How does a small protein take hold of a surface that offers both backbone hydrogen-bonding groups and exposed hydrophobic side chains? The first need precisely placed partners to compete with water, while the second need a close-fitting cover. That is the problem posed by our target, a DUF3862 domain-containing protein from Lacticaseibacillus pantheris.

Here is the target sequence: MKTDRKNDITLDAYNKITTSTSYDDVNKQLGEPNSINESVFSGTTTLIAVYMNKDMTQFATITFTNNAVSSKTETNLK

And here is the starting minibinder, 83 residues long: GRVPVQRNRFLVPAADDPDRWVRVDETIYLDDDGEIYAEVELDEPVDPPYLEYHLQFNRAAARALVDEVGPEELREGNAADFQ

A model of the two together, with the target as the first chain:
């Protein structure tokens, strides 16, 4: 179930996510994402995962290229 | 045949309980005619406006991807990798 995040994501936890961290490892650190979009083009898989706090104005969006973090953004994390 | 171009997973409120979230799985395919269509999986009724919002957003994103890359290139790129 994706709505039952036990602990809100902090800005500090978000900042510790590094490029090349795997999808599974990000989920161990942040919990399960609330939304996932996966696209494949020319052998490259792009996965966009949104991790939301209980206050849904606070979230992180993390993009994975072939299972590794390639970019990240956050909004309103504390 | 057809090739998948996007796989989406998202949460929508249950039809009978706005505080309970239901997982929806969606795969958007590109068919041989260059058209896209979606197959949607859910185990129970969900809130129709929230579902429709996600389906429309995802279809628009998939359409944009197909238009940007081209159906022939997507078909070739995805045939081997997107099982």
């Amino acid at each position: 179930m994706k709505t039952d995040r036990k602990n809100d994501i902090t800005l500090d936890a978000y900042n510790k996510i590094t490029t090349s961290t795997s999808y599974d490892d990000v989920n161990k650190q942040l919990g399960e994402p609330n939304s996932i979009n996966e696209s494949v083009f020319s052998g490259t898989t792009t996965l966009i995962a949104v991790y939301m706090n209980k206050d849904m104005t606070q979230f992180a969006t993390i993009t994975f290229t072939n299972n590794a973090v390639s970019s990240k953004t956050e909004t309103n994390l504390k | 045949g057809r090739v998948p171009v996007q796989r989406n997973r998202f949460l929508v409120p249950a039809a009978d309980d706005p505080d309970r979230w239901v997982r929806v799985d969606e795969t958007i395919y590109l068919d041989d005619d260059g058209e896209i269509y979606a197959e949607v999986e859910l185990d129970e009724p969900v809130d129709p406006p929230y579902l429709e919002y996600h389906l429309q957003f995802n279809r628009a994103a998939a359409r944009a991807l197909v238009d940007e890359v081209g159906p022939e290139e997507l078909r070739e790129g995805n045939a081997a990798d997107f099982q």

Every structure and change in binding here is computed, and none is confirmed by measurement.

At the start, the binder's first strand pairs with a target strand, R7 with target E38 and R9 with target I36, backbone to backbone. From the binder's helices, V69, E73 and L74 gather around target F41, and F82 rests on target V40. Each round edits the best binder so far, which we call the baseline. Residues belong to the binder unless I assign them to the target.

We begin with L65F: a better binder, by prediction. The leucine, on the first helix, only grazes target S39, whereas phenylalanine packs against it. The larger side chain plausibly closes a gap in this version of the interface. F65 joins the baseline.

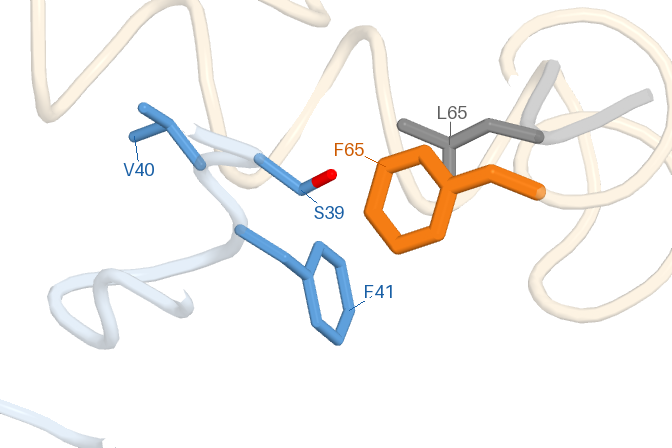
L65F beside target S39, V40 and F41, with the old side chain gray, the new one orange and the target's residues blue. Each close-up shows one of several predicted models, with close polar atoms joined by dashes; the text follows the consensus of the predictions, so the two can differ.

In this model, F10M with N78G appears to leave the binder better at binding the target. Methionine keeps the packing on target S35, while glycine gives up a hydrogen bond to the backbone of target V40. Elsewhere, V5 replaces Q6 in bonding to target S39, Q6 settles against target N37, and Y50 bonds to target N34. The benefit may lie in that rearrangement. We keep both edits.

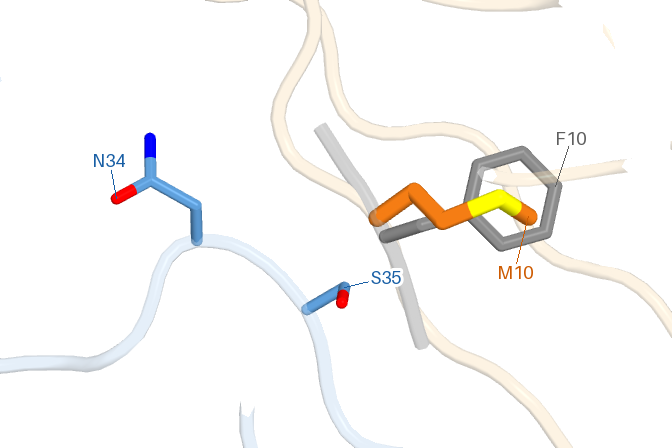
F10M beside target N34 and S35.

The L11N, Y53L variant is one to drop, predicted to bind far worse. In the baseline, L11 pairs its backbone with target N34, and Y53 lies on target M52 and F59. The variant cannot be placed reliably, so we have no new contacts to inspect. Losing hydrophobic surface on both strand and helix is a possible cause.

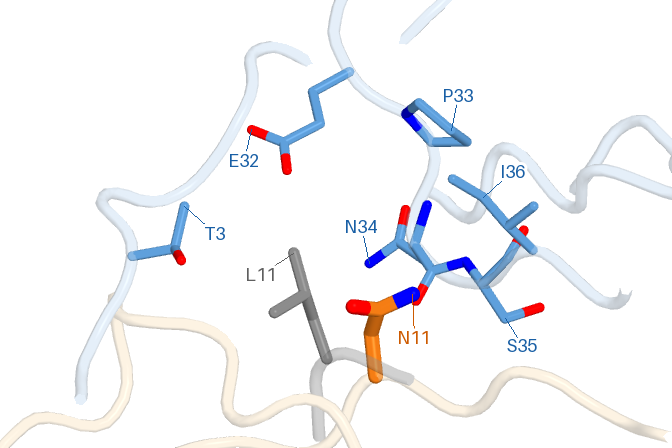
L11N, laid onto the earlier design's pose, near target E32, P33, N34 and S35.

Next, E41D with G77A: a better predicted binder. Position 41 makes no lasting target contact with either side chain. Alanine 77, on the second helix, adds a methyl group against target F41, and L11 gains contact with target E32. Alanine also generally favors a helix more than glycine does, though the pair leaves the credit unresolved. Both edits stay.

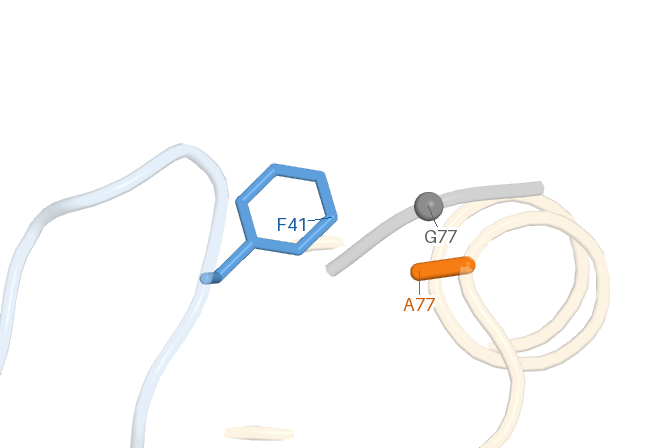
G77A beside target F41.

In this model, V5I, F57D and F82M together appear to leave the binder far worse at binding, so the baseline stands. No trustworthy pose emerges. Before the edits, V5 bonds through its backbone to target S39, F57 covers target I48 and V50, and F82 lies along target E38 to V40. Putting a carboxylate against two aliphatic side chains is a likely penalty, although it is not tested alone.

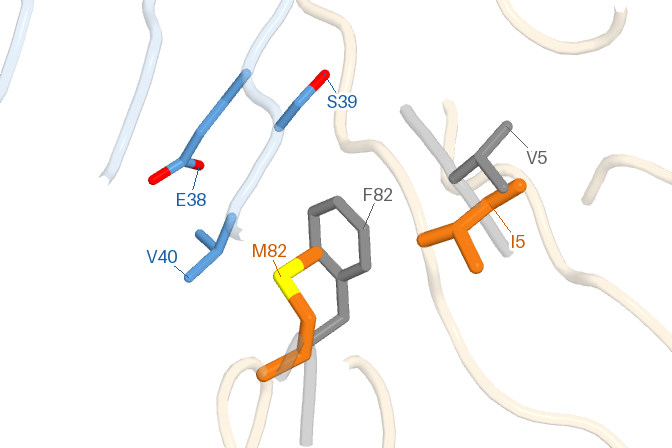
F82M and V5I near target E38, S39 and V40.

The D19W, F65M, F82L variant is dropped, with weaker binding predicted. Tryptophan still touches target R5 but cannot keep aspartate's salt bridge to it. Methionine holds target F41 and loses target S39, and L82 has no stable contact. The binder shifts, and Q6, M10 and L11 lose packing, so the disturbance reaches well along the first strand.

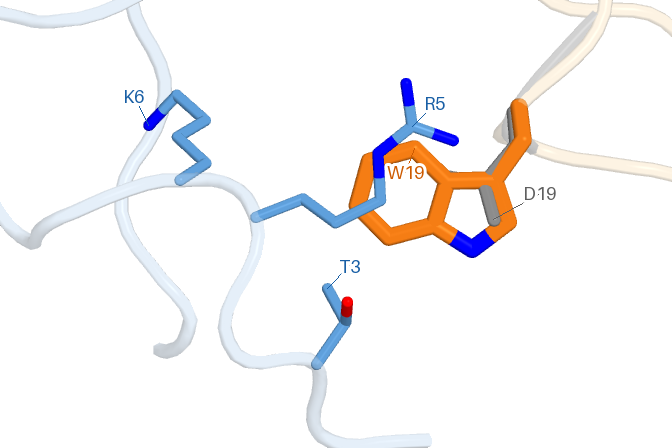
D19W near target T3, R5 and K6, with the old binder laid onto the new pose.

Now N58G with F65L: a better binder in the calculation, and our new baseline. Position 58 only brushes target N37 before and after. The restored leucine gives up the ring's packing on target S39 and F41, and F82 loses target E38. These contacts don't explain the gain, but they suggest that a ring at 65 is dispensable in this setting.

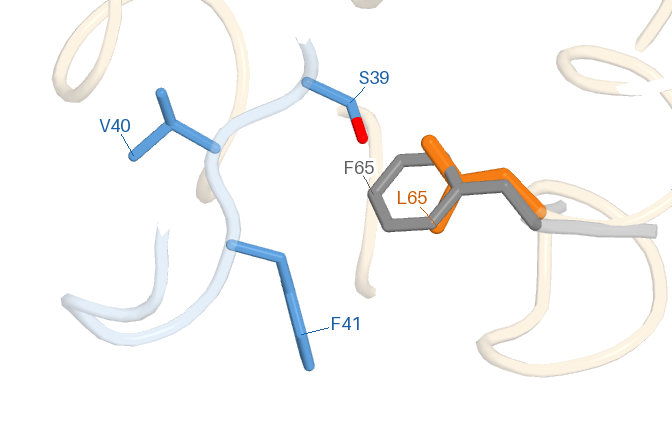
F65L beside target S39, V40 and F41.

In this model, N8Y with F57Y appears to leave binding far worse, and neither is kept. The baseline's N8 hydrogen-bonds to target N37, and F57 sits against target I48, V50 and T61. The variant has no dependable pose. A bulky ring might crowd the paired strands, or the added hydroxyl at 57 might be buried without a partner.

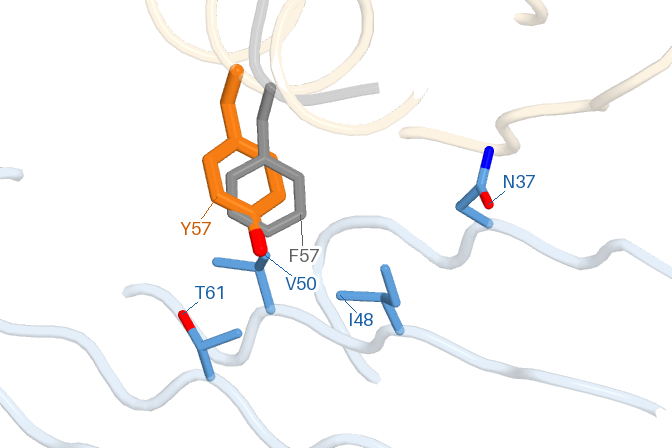
F57Y among target N37, I48, V50 and T61.

The A77E, D81N variant brings no predicted gain and no loss. Glutamate keeps the contact with target F41 and adds a hydrogen bond to the backbone of target S42. Asparagine stays on target V40 but loses aspartate's bond to that same backbone, while F82 regains target E38. It looks like an even trade, and the baseline is unchanged.

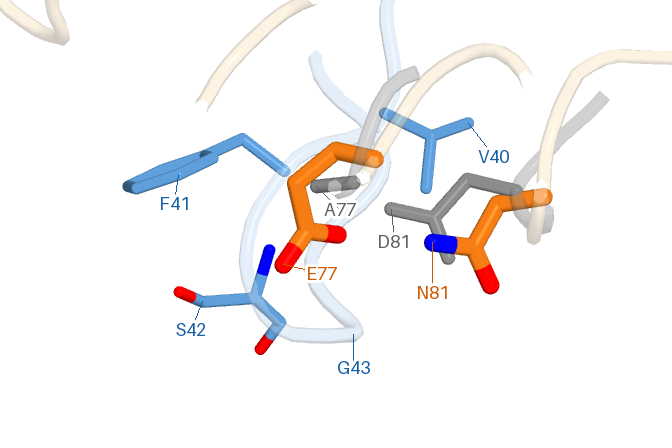
A77E and D81N alongside target V40, F41, S42 and G43.

Then L51F, A61Q and D81A: a better binder, as computed, so all three go forward. Position 51 still has no consistent target contact. Glutamine 61 reaches target I48, which alanine scarcely meets, and A81 stays against target V40 while giving up the bond to target S42. Elsewhere, D19 gains a salt bridge with target K54 and F82 reaches target E38, while W21 leaves target N34 and F57 leaves target T61. Better coverage of target I48 may contribute, but no edit is isolated.

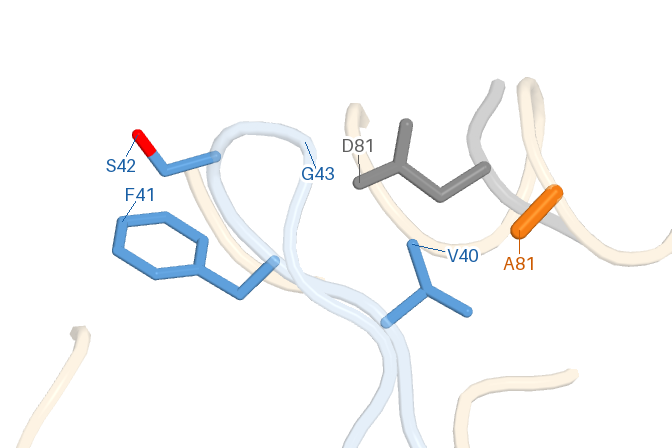
D81A alongside target V40, F41, S42 and G43.

In this model, R20W, Y53M and V69Y appear to leave the binder far worse at binding, and we discard them. Tryptophan finds target K2, and Y69 stays on target F41. Methionine 53, however, loses the tyrosine's packing on target M52 and M56. L11 loses a backbone hydrogen bond to target N34, and D19 and W21 let go of target K54. Perhaps a flexible chain cannot replace a flat ring against those methionines.

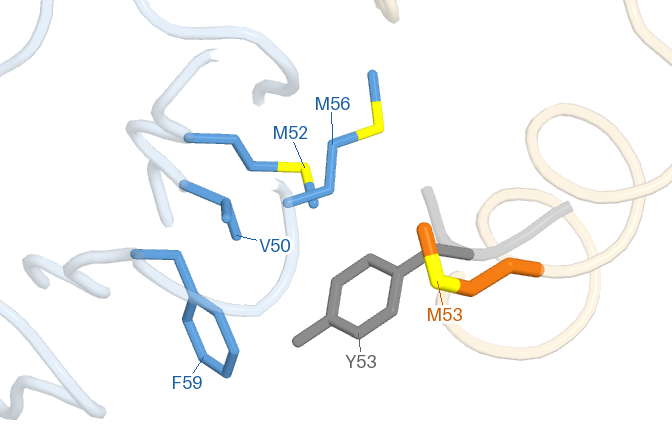
Y53M near target V50, M52, M56 and F59.

The M10E, F82L variant is a drop, expected to bind far worse. The baseline's M10 lies against target S35, and F82 against target E38 and S39. Where the variant sits is uncertain. Burying a charge at 10 could be costly, as could shrinking the side chain at 82.

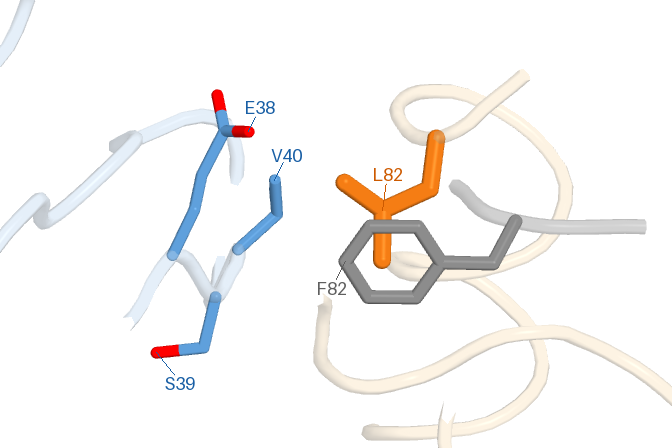
F82L beside target E38, S39 and V40.

R20E with Y53M: a far worse predicted binder, so we keep neither. Glutamate forms a salt bridge with target K2 but also approaches the like charge of target D4. Methionine 53 again loses target M52 and M56, and P49 and W21 come away from target M56 and K54, respectively. New bonds near the target's amino terminus apparently do not compensate.

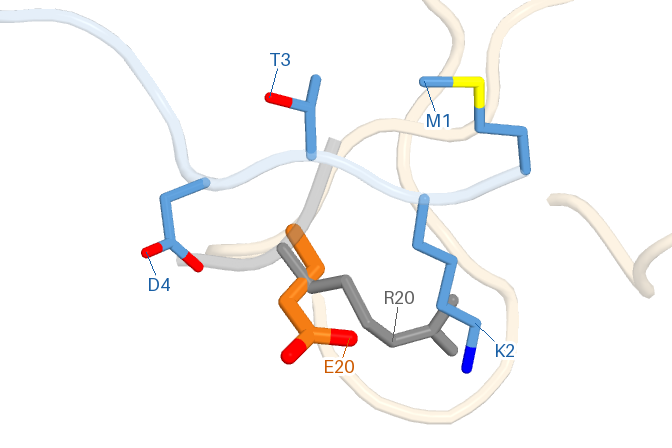
R20E near target M1, K2, T3 and D4.

In this model, M10Q with R23K appears to make binding far worse, and the baseline stays. Glutamine only skims target N34 and S35, and lysine loses arginine's salt bridge to target E32. L11, W21 and P49 lose contacts too. Keeping a similar length or the same charge seems insufficient here: glutamine is more polar than methionine, and lysine lacks arginine's broad hydrogen-bonding tip.

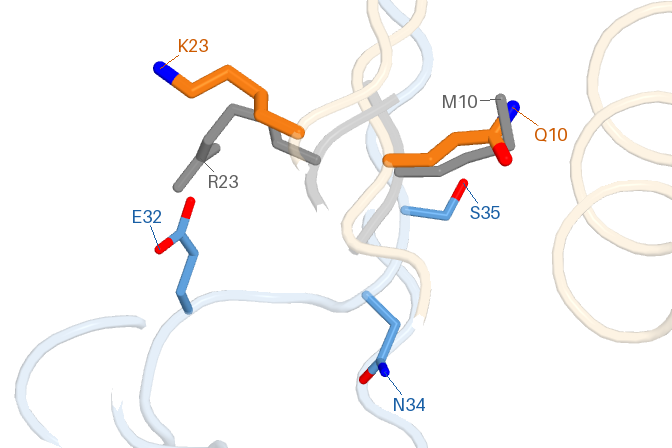
M10Q and R23K near target E32, N34 and S35.

The N8D, R20E variant is dropped, with far worse binding predicted. Aspartate preserves both the hydrogen bond and the packing with target N37. E20 and D16 engage target K2, while W21 trades target K54 for target T3 and R5. The contacts don't readily explain so large a loss, though the added negative charge may matter.

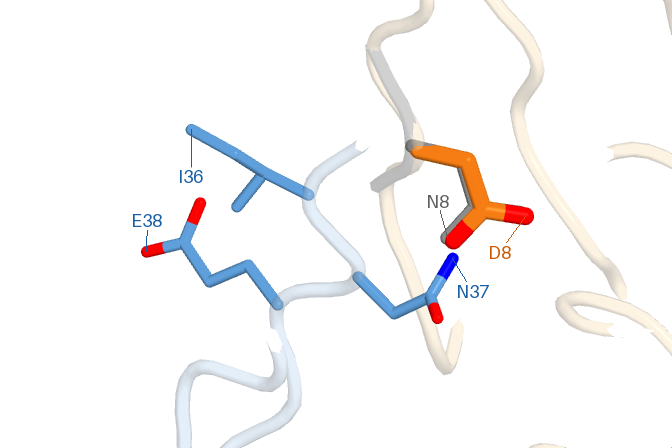
N8D beside target I36, N37 and E38.

N8P with Y53F: a far worse binder by prediction, and not carried forward. Phenylalanine retains target M52 and M56 and adds target F59. Proline touches target N37 without the hydrogen bond, neighboring R7 loses its backbone pairing with target E38, and R23 loses its salt bridge. Proline's constrained backbone probably distorts the strand.

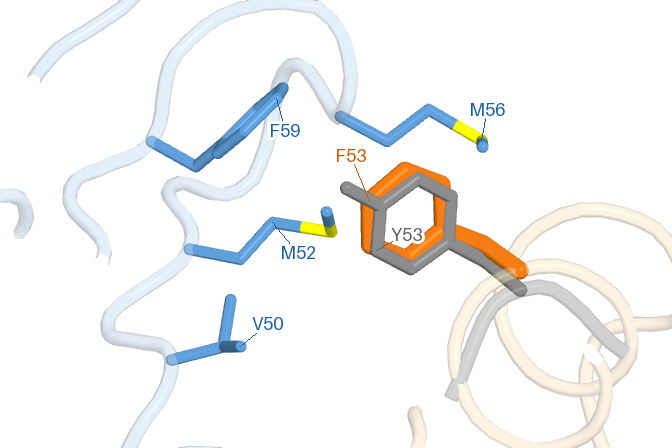
Y53F near target V50, M52, M56 and F59.

In this model, Y50L with Y53I appears to leave the binder far worse at binding, so both are set aside. Y50 does two jobs, packing against target N34, M52 and M56 while hydrogen-bonding to target N34 and the backbone of target M52 and N53. Leucine keeps only the contact with target M56, and isoleucine 53 makes none that lasts. Hydrophobicity alone seems unable to replace these tyrosines.

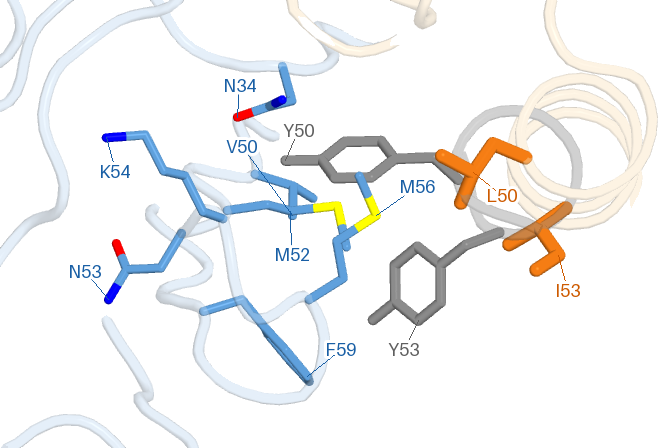
Y50L and Y53I near target N34, M52, N53, M56 and F59.

The Q6N, Y50L variant is one to drop, computed to bind far worse. Asparagine 6 gains hydrogen bonds to target N37, S39 and the backbone of target E38. Yet L50 again touches only target M56, and L11, W21 and P49 lose contacts. Since Y53 is unedited in this round, the case for Y50 as an anchor grows stronger.

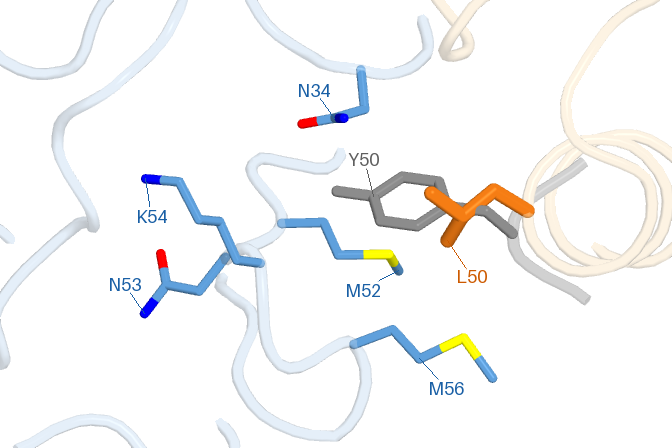
Y50L among target N34, M52, N53, K54 and M56.

Y53F with A81D: a worse predicted binder, leaving the baseline in place. Phenylalanine covers target M52, M56 and F59, and aspartate restores the bond to the backbone of target S42. These local contacts don't account for the decline. Further away, N8 loses its hydrogen bond to target N37, and W21 moves from target K54 to target R5, which may outweigh them.

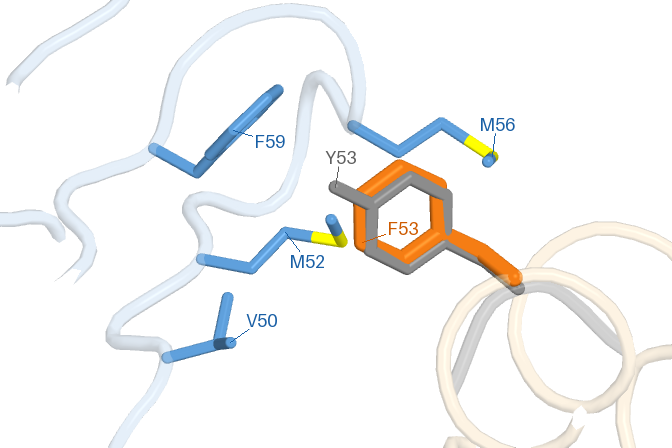
Y53F beside target V50, M52, M56 and F59.

The best design is therefore the one from the tenth round, predicted to bind far better than the start, with a confidently modelled interface. It carries F10M, E41D, L51F, N58G, A61Q, G77A, N78G and D81A, with position 65 back to leucine.

Its sequence is: GRVPVQRNRMLVPAADDPDRWVRVDETIYLDDDGEIYAEVDLDEPVDPPYFEYHLQFGRAQARALVDEVGPEELREAGAAAFQ

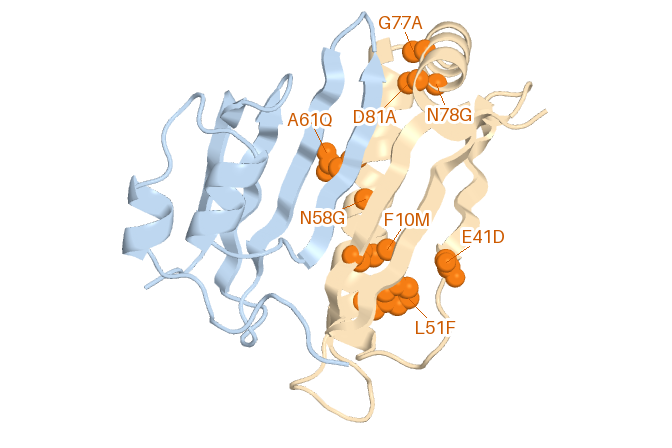
The whole final complex, with the target pale blue, the binder pale orange and side chains that differ from the start as orange spheres.

So what does this target want? The predictions favor a binder strand that pairs R7, R9 and L11 with target E38, I36 and N34, supported by a small amide at 8 and methionine at 10. They favor tyrosines at 50 and 53 over target M52 and M56, with Y50 also supplying hydrogen bonds and H54 bonding to target S35. Phenylalanine at 57 covers target I48 and V50, with Q61 alongside.

Around that center, the favored design sets V69, E73 and a small A77 against target F41, A81 against target V40, and F82 along target E38 and S39. R23 pairs with target E32, while D19 and W21 hold target K54.

The predictions disfavor variants with aliphatic replacements for the tyrosines, proline or a bulky ring at 8, added charge or polarity at 8, 10 or 57, or no ring at 82. Most of those edits come in combinations, so their individual costs are inferred. Extra contacts near the target's amino terminus repeatedly fail to rescue predicted binding when the established ones are lost.